Researcher: This site sets a greasy helix, rich in leucine, beside a patch crowded with arginine and lysine. How does one small binder cover hydrocarbon while also accommodating so much positive charge? The target is a phosphoribosyltransferase domain-containing protein from Chloroflexota, possibly just one domain of it.

Target sequence: MGRQSLLETLLQLIFPDRCAACRTLGTLFCATCQARLEAYQPDGRTLPSSLSQVHVAYVFQSPLREVIHQLKYRKTRRIAQPLGQLLAENIAPRAREFDAVAAIPLHPRRLSERGFNQAEALAAVVAHIHKLPLITGPLTRTRDTAQQAAQANAHMRAANMRDAFAWRGASPPARILLVDDVYTTGATMGACADALRAAGTADVQGLALARTRPKP

The starting minibinder, 92 residues long: MSEKERELLATFEKIYDYHINSVHMDLDELPGPDDSLDEVLELFERIYFEKLEIGKEALKFLPQFTDDDIKMFDDYARRMYEIDKRELAAHH

Here is the predicted structure of the unmutated complex.
């Protein structure tokens, strides 16, 4: 048994994994809780023009909401593995449609506060499973528009989002899968897709763990 | 940074991930629903360092770690504590 195997055995004994939703020992996200996830049904809402498709795996609700919260705010980075696997399974029939995977960049201020980009952790798992390149440097978020937008009306918030993302360097891959944890209005993913399309990407599709249901 | 140093840092990040997950799991069970931020931060500190000591003592049984390595991990975890404390306070 290797040194990493002994270390991991010891760590499981003193700091056992527990399901992020139900606290069952032995796993970070147990099969029983995963079985409770509700598949997201396409809802007909309009996509941002730069996104050809957006794939949402599940409805944003318990138990998935609590698990995403732990990934995002409790720095339980290993939860990205089971969540990223769910995303990889969701996109598997379409994996050949992409040349690369990218995460929605986190603003540098929030990255400093949080210590990591949860979308990047998810994207890394998807890229690994499907053997796709992961884009990790050229796609950046250039401004902290969220803090200024909190003090401004809706018009100013929309305008501030437009130039929030940039691609730097050589031409981007032709077909990019953008990954995020939660898809809401699509404004952030759309702005990121705008920057990729302006840089020369031919097709941008989105992938997210969760979205809230539309109200009837 | 040398390859040995990179390997040691990656190992510390793995140990830390188990440690912080365990801290949050215990923290979520102990405070009442109406506990103040100060009460939550006090419990976080107690749980964090209690588990840190458990982890350090356990690592002494593995031949791959010297006393210096364990001291380096302690220093790493104490720096991460300040970051994690701020994150907990910001999202309470």
């Amino acid at each position: 048994m290797g040194r990493q195997s002994l270390l991991e055995t010891l760590l499981q004994l003193i700091f056992p994994d527990r399901c992020a939703a139900c606290r069952t020992l032995g796993t970070l996200f147990c099969a029983t809780c995963q079985a409770r996830l509700e598949a997201y049904q396409p809802d007909g809402r309009t996509l941002p023009s730069s996104l050809s498709q957006v794939h949402v795996a599940y409805v944003f609700q318990s138990p998935l909401r609590e698990v995403i919260h732990q990934l995002k705010y409790r720095k339980t980075r290993r939860i990205a593995q089971p969540l990223g696997q769910l995303l990889a399974e969701n996109i598997a029939p379409r994996a050949r449609e992409f040349d690369a995977v990218a995460a929605i960049p986190l603003h540098p201020r929030r990255l400093s506060e949080r210590g990591f980009n949860q979308a990047e952790a998810l994207a890394a798992v998807v890229a690994h499973i499907h053997k796709l390149p992961l884009i990790t440097g050229p796609l950046t978020r250039t401004r902290d528009t969220a803090q200024q937008a909190a003090q401004a009306n809706a018009h100013m918030r929309a305008a501030n989002m437009r130039d929030a993302f940039a691609w730097r360097g050589a031409s981007p891959p032709a077909r990019i899968l953008l990954v995020d944890d939660v898809y809401t209005t699509g404004a952030t993913m759309g702005a990121c897709a705008d920057a990729l399309r302006a840089a020369g990407t031919a097709d941008v599709q989105g992938l997210a763990l969760a979205r809230t249901r539309p109200k009837p | 940074m040398s390859e040995k140093e990179r390997e040691l840092l990656a190992t510390f990040e793995k140990i830390y991930d188990y440690h912080i997950n365990s801290v949050h799991m215990d923290l979520d069970e102990l405070p009442g629903p109406d506990d103040s931020l100060d009460e939550v931060l006090e419990l976080f500190e107690r749980i964090y360092f209690e588990k840190l000591e458990i982890g350090k003592e356990a690592l002494k049984f593995l031949p791959q770690f010297t006393d210096d390595d364990i001291k380096m991990f302690d220093d790493y975890a104490r720096r991460m504590y300040e970051i994690d404390k701020r994150e907990l306070a910001a999202h309470h």

Modeller: Each trial compares a variant with the incumbent, the best design so far. All the structures and outcomes are computed, and none is measured in an experiment.

Researcher: Binder Leu62 sits in a loop and rests against target Leu7 and Leu10. What does L62N do?

Modeller: It brings a large predicted loss, so the starting design stays. The variant cannot be placed reliably on the target, leaving no new contacts to interpret. A polar amide is probably a poor partner for two leucines.

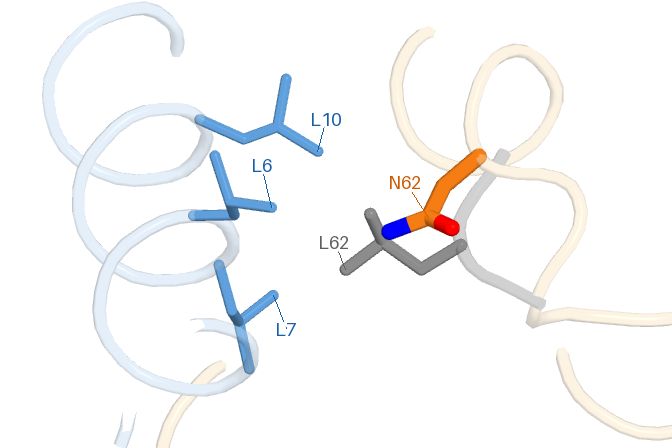
L62N near target Leu6, Leu7 and Leu10, with the old side chain in gray, the new one in orange and target residues in blue. These views use one predicted model apiece and draw its polar contacts as dashes; only those that persist from model to model count as bonds in the text.

Researcher: His24, in the binder's first helix, lies against target Arg74. How does H24F fare?

Modeller: Computed binding goes up, and this becomes the incumbent. Phe24 still meets Arg74. Elsewhere, binder Asp28 gains a hydrogen bond to target Gln70 and binder Glu87 a salt bridge to target Lys75, while binder Asp17 loses its hydrogen bond to the backbone of target Arg77. A phenyl ring may suit arginine's flat, charged end better, though the neighbouring adjustments could also contribute.

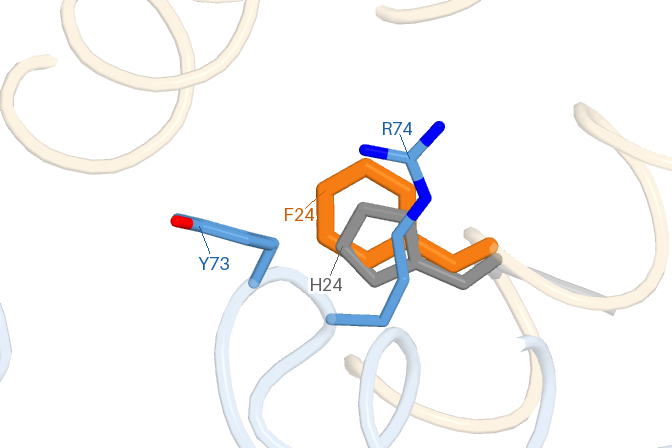
H24F beside target Tyr73 and Arg74.

Researcher: On the same helix, His19 touches target Phe15. What about H19L?

Modeller: The prediction is essentially unchanged, and the incumbent stands. Leucine also contacts Phe15, so the two side chains seem to serve about equally here.

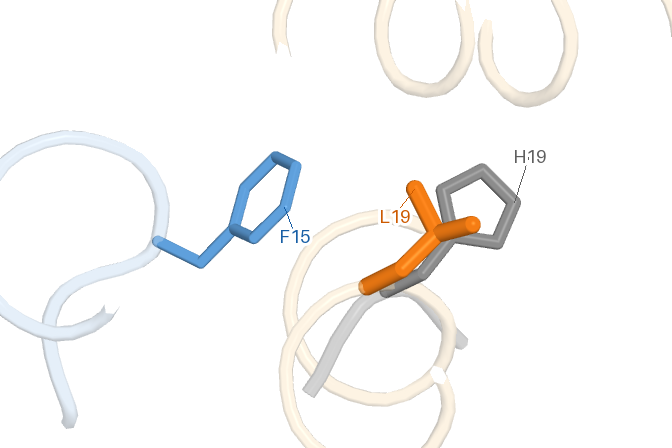
H19L beside target Phe15.

Researcher: Q64V changes a binder loop glutamine that leans on target Arg3. What follows?

Modeller: Computed binding holds level, and the mutation is not kept. Valine has no consistent contact with the target, which suggests that the contact with Arg3 contributes little.

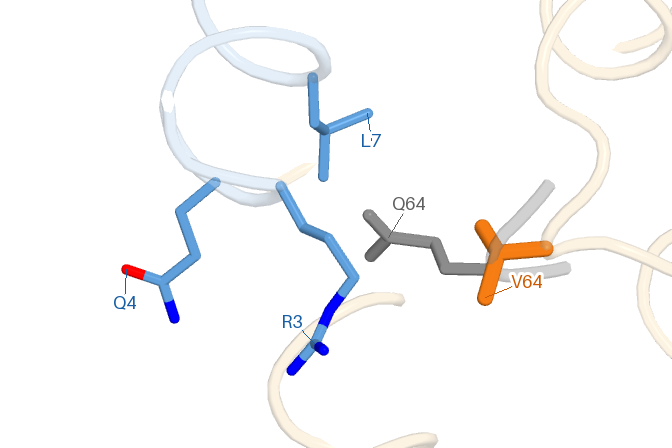
Q64V with target Arg3, Gln4 and Leu7.

Researcher: Lys14, in the binder's first helix, hydrogen-bonds to target Gln4, forms a salt bridge with target Glu8 and lies along that residue and target Leu11. And K14R?

Modeller: There is no appreciable predicted change, so lysine stays. Arginine retains only the salt bridge. The other contacts appear dispensable in this variant.

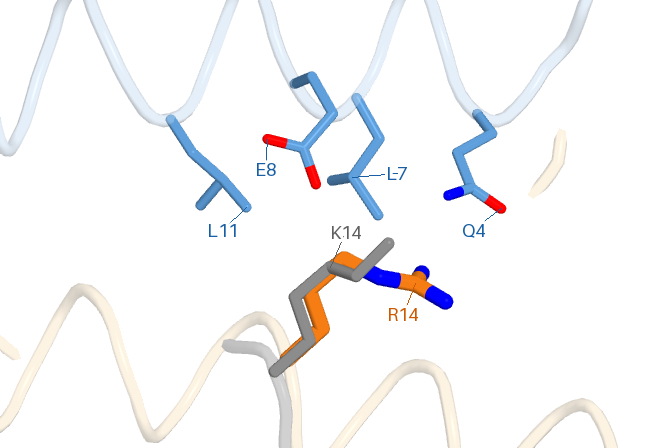
K14R among target Gln4, Leu7, Glu8 and Leu11.

Researcher: Take D28M with A58S. Asp28, on the binder's first helix, bonds to target Gln70 and pairs with target Arg74. Ala58, on its second helix, nestles against target Leu10 and Ile14.

Modeller: Together they give a predicted loss, and neither is carried forward. Met28 touches Gln70 but makes neither the hydrogen bond nor the salt bridge. Ser58 keeps alanine's neighbours, and binder Glu29 gains a salt bridge to target Arg23. Removing a charge pair could hurt, as could putting a hydroxyl against hydrocarbon, but this trial cannot separate the two.

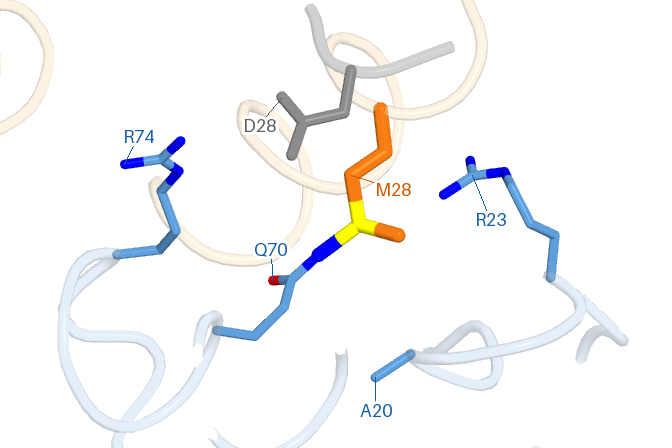
D28M with target Ala20, Arg23, Gln70 and Arg74.

Researcher: What if binder Ala58, against target Leu10 and Ile14, changes alone, as A58F?

Modeller: Computed binding goes down sharply, and alanine stays. The ring reaches the same two residues, but binder Leu62 leaves target Leu7. The hydrogen bonds from binder Asn21 to target Thr76 and from binder Asp28 to target Gln70 also disappear. The likely reading is that a bulky ring in a tight space shifts the whole interface.

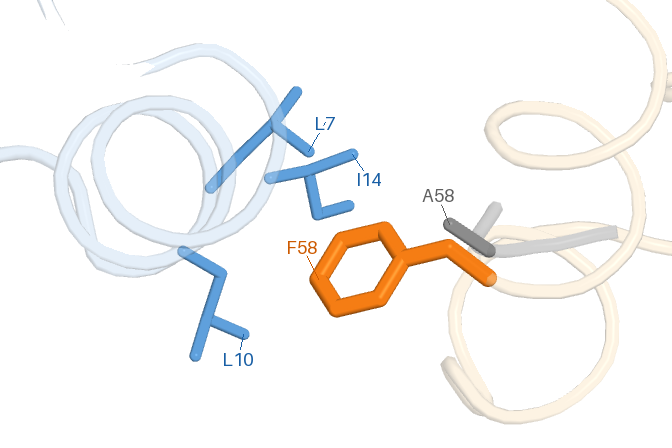
A58F near target Leu7, Leu10 and Ile14.

Researcher: And A58I, at that same contact with target Leu10 and Ile14?

Modeller: That is a predicted loss too, though less severe, and it is set aside. Isoleucine keeps both neighbours. New contacts form with target Leu6, Arg23 and Tyr73, but binder His19 loses target Phe15, binder Phe65 loses target Leu7, and binder Asn21 loses its hydrogen bond to target Thr76. Extra bulk again seems to disturb the fit, even when it is hydrophobic.

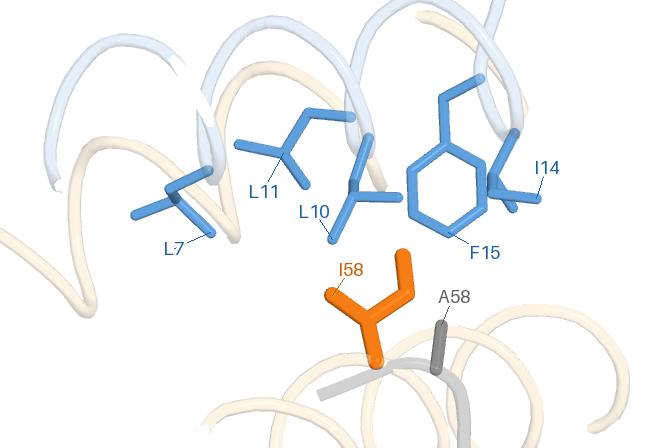
A58I among target Leu7, Leu10, Leu11, Ile14 and Phe15.

Researcher: L62A returns to the binder loop leucine that covers target Leu7 and Leu10. What is the result?

Modeller: The predicted loss is large, so Leu62 remains. Alanine only grazes Leu10, and the binder's hydrogen bonds to target Glu8, Gln70 and Thr76 vanish. Taken with the asparagine variant, this suggests that the position needs both nonpolar character and enough reach.

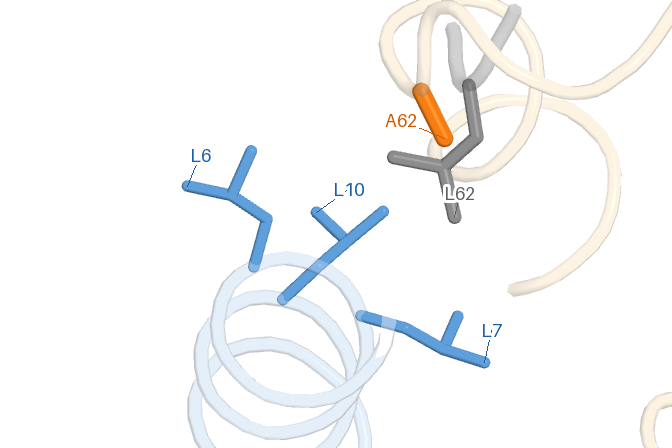
L62A near target Leu6, Leu7 and Leu10.

Researcher: Asn21, in the binder's first helix, touches target Thr76 and hydrogen-bonds to it. How does N21T compare?

Modeller: It gives a predicted gain and becomes the incumbent. Threonine stays against Thr76 without the hydrogen bond, and binder Tyr18 loses one to target Glu8. These contacts do not explain the gain. Perhaps the compact, partly nonpolar side chain fits more easily.

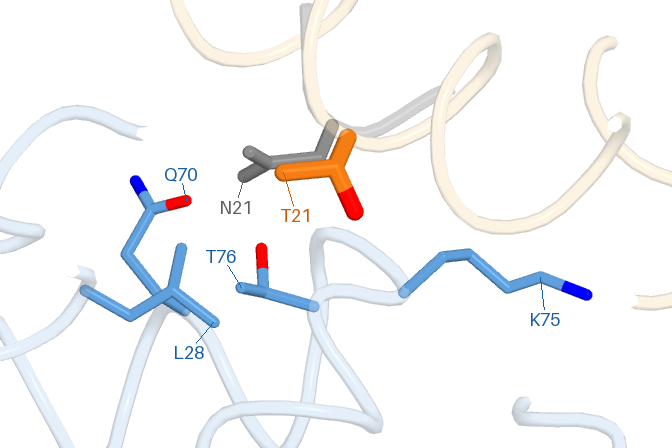
N21T with target Leu28, Gln70, Lys75 and Thr76.

Researcher: Now H19L comes with E87D. Binder His19 meets target Phe15, while Glu87, on the binder's third helix, has a salt bridge to target Lys75.

Modeller: With this pair computed binding goes up, and both mutations enter the incumbent. Leu19 keeps the Phe15 contact. Asp87 keeps the salt bridge and also sits against Lys75, so the shorter acid may make a snugger pair. H19L alone was neutral, which hints at a role for Asp87, but that comparison predates N21T. The gain can only be assigned to the two together.

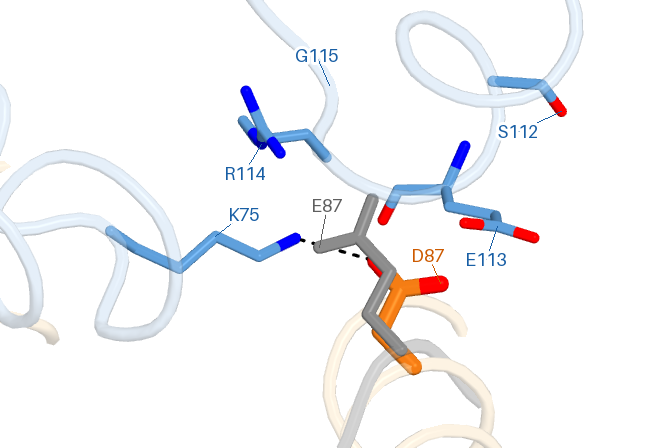
E87D with target Lys75, Ser112, Glu113, Arg114 and Gly115.

Researcher: What about K14F with E50A? Binder Lys14 bonds to target Gln4 and pairs with target Glu8. Glu50, on the binder's second helix, has no lasting target contact.

Modeller: Predicted binding stays about where it was, and neither is adopted. Phe14 lies against target Leu7, Glu8 and Leu11, while Ala50 remains uninvolved. Binder Asp17 gains a salt bridge to target Arg77, and binder Tyr18 a hydrogen bond to target Glu8. These additions may offset the lost lysine interactions.

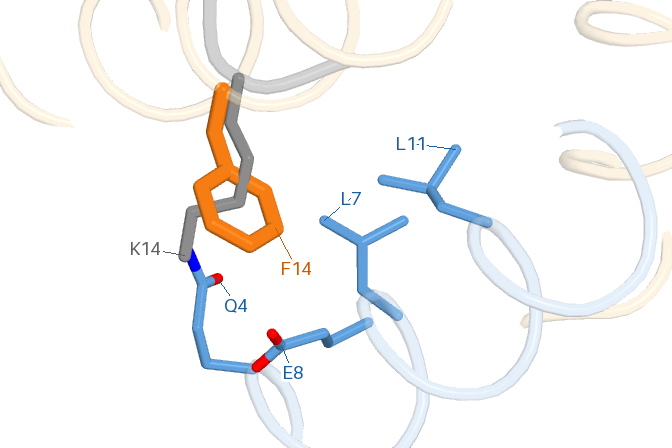
K14F among target Gln4, Leu7, Glu8 and Leu11.

Researcher: Binder Asp28 hydrogen-bonds to target Gln70 and lies against target Arg74 in a salt bridge. What does D28A do?

Modeller: Computed binding goes down steeply, and the aspartate is retained. Alanine loses those interactions and merely brushes target Arg23. Binder Thr21 and Asp87 also lose their close fit with target Thr76 and Lys75, respectively, although binder Asp17 gains a salt bridge to target Arg77. This single mutation isolates position 28, where the carboxylate probably anchors the binder to the basic patch.

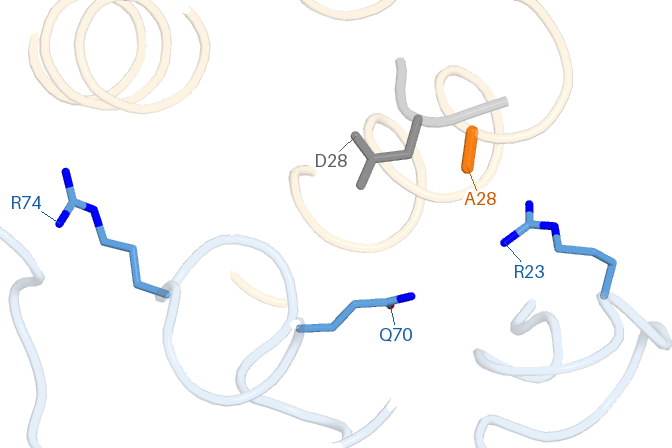
D28A with target Arg23, Gln70 and Arg74.

Researcher: Consider E3K with Q64E. Glu3, in the binder's first helix, has no regular target partner, and binder Gln64 rests on target Arg3.

Modeller: Neither a gain nor a loss is predicted, so the incumbent holds. Lys3 finds no partner either. Glu64 touches Arg3 without forming a salt bridge, and binder Phe65 loses contact with target Leu7. Simply placing opposite charges near each other appears insufficient here.

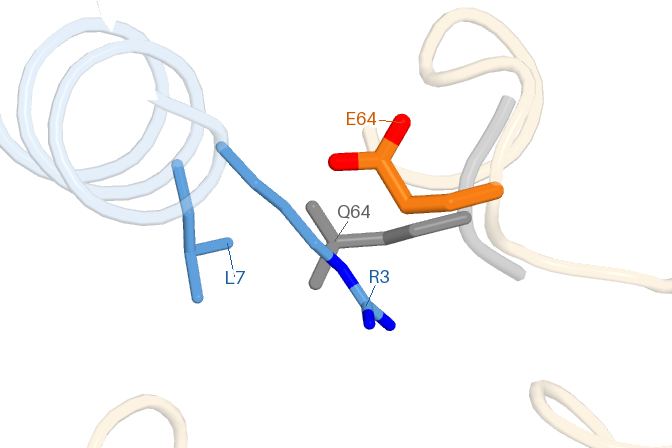
Q64E near target Arg3 and Leu7.

Researcher: How about Y18R with A58L? Tyr18, on the binder's first helix, spreads across target Leu11, Gln12, Phe15 and Arg78. Binder Ala58 still meets target Leu10 and Ile14.

Modeller: A large predicted loss follows, and both are dropped. The binder's new Arg18 touches target Leu11, Phe15 and Arg78, hydrogen-bonds to target Gln12 and the Phe15 backbone, and pairs with the target's Asp17. It also brings positive charge close to Arg78. Leu58 adds target Leu11 to its neighbours. Among other shifts, binder Phe24 leaves target Arg74 and binder Thr21 leaves target Thr76. Repulsion, crowding at position 58 or both could outweigh the new bonds.

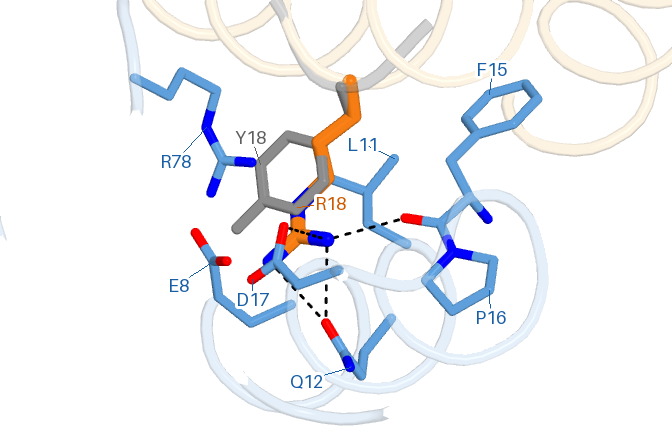
Y18R among target Glu8, Leu11, Gln12, Phe15, Pro16, Asp17 and Arg78.

Researcher: Glu42, on the binder's second helix, makes no sustained contact with the target. What happens with E42A?

Modeller: Computed binding hardly moves, and the incumbent is unchanged. Alanine is likewise away from the target, which probably explains the indifference, although binder Phe24 loses a contact with target Lys75.

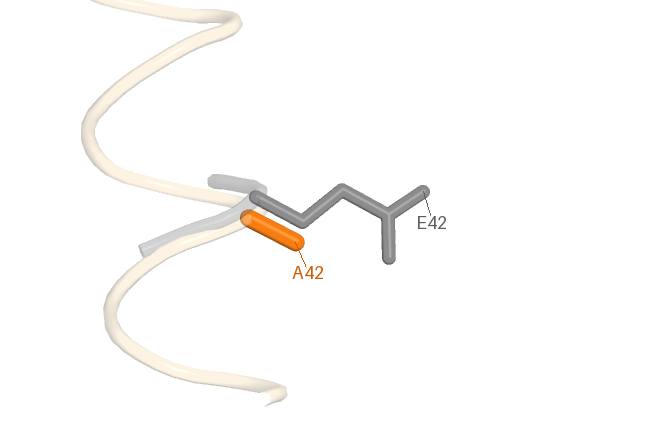
E42A on the binder, with no target residue close enough to be drawn.

Researcher: Which design comes out best overall?

Modeller: The one carrying H19L, N21T, H24F and E87D. It shows a large predicted gain over the start, and its interface is modelled with confidence.

Its sequence: MSEKERELLATFEKIYDYLITSVFMDLDELPGPDDSLDEVLELFERIYFEKLEIGKEALKFLPQFTDDDIKMFDDYARRMYEIDKRDLAAHH

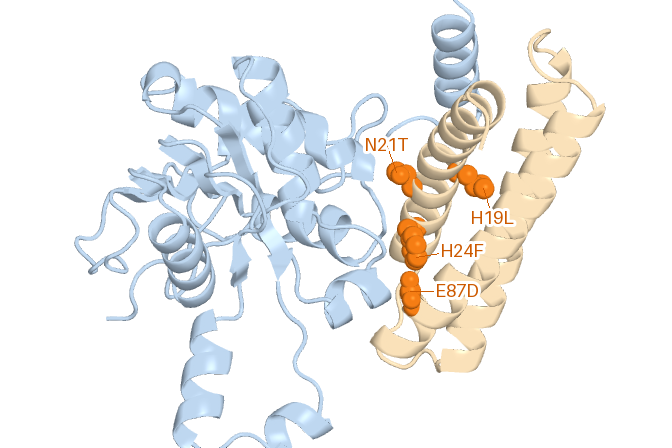
The whole final complex, with the target in pale blue, the binder in pale orange and the side chains that differ from the start as orange spheres.

Researcher: So what does this target want from a binder?

Modeller: Along the target's greasy helix, the predictions favor nonpolar side chains of closely matched size: leucine at binder position 62 to reach target Leu7 and Leu10, and a small alanine at 58 against target Leu10 and Ile14. Binder Ile15, Tyr18 and Leu19 extend that surface, though their individual worth is not established.

At the basic patch, they favor aspartate at binder position 28 for target Gln70 and Arg74, phenylalanine at 24 against that arginine, and threonine at 21 beside target Thr76. Aspartate at 87, facing target Lys75, is favored in combination with binder Leu19. Binder positions 3, 14, 42, 50 and 64 tolerate the mutations tried. The predictions argue against adding bulk at 58, putting a short or polar residue at 62, removing the acid at 28, or combining arginine at 18 with leucine at 58.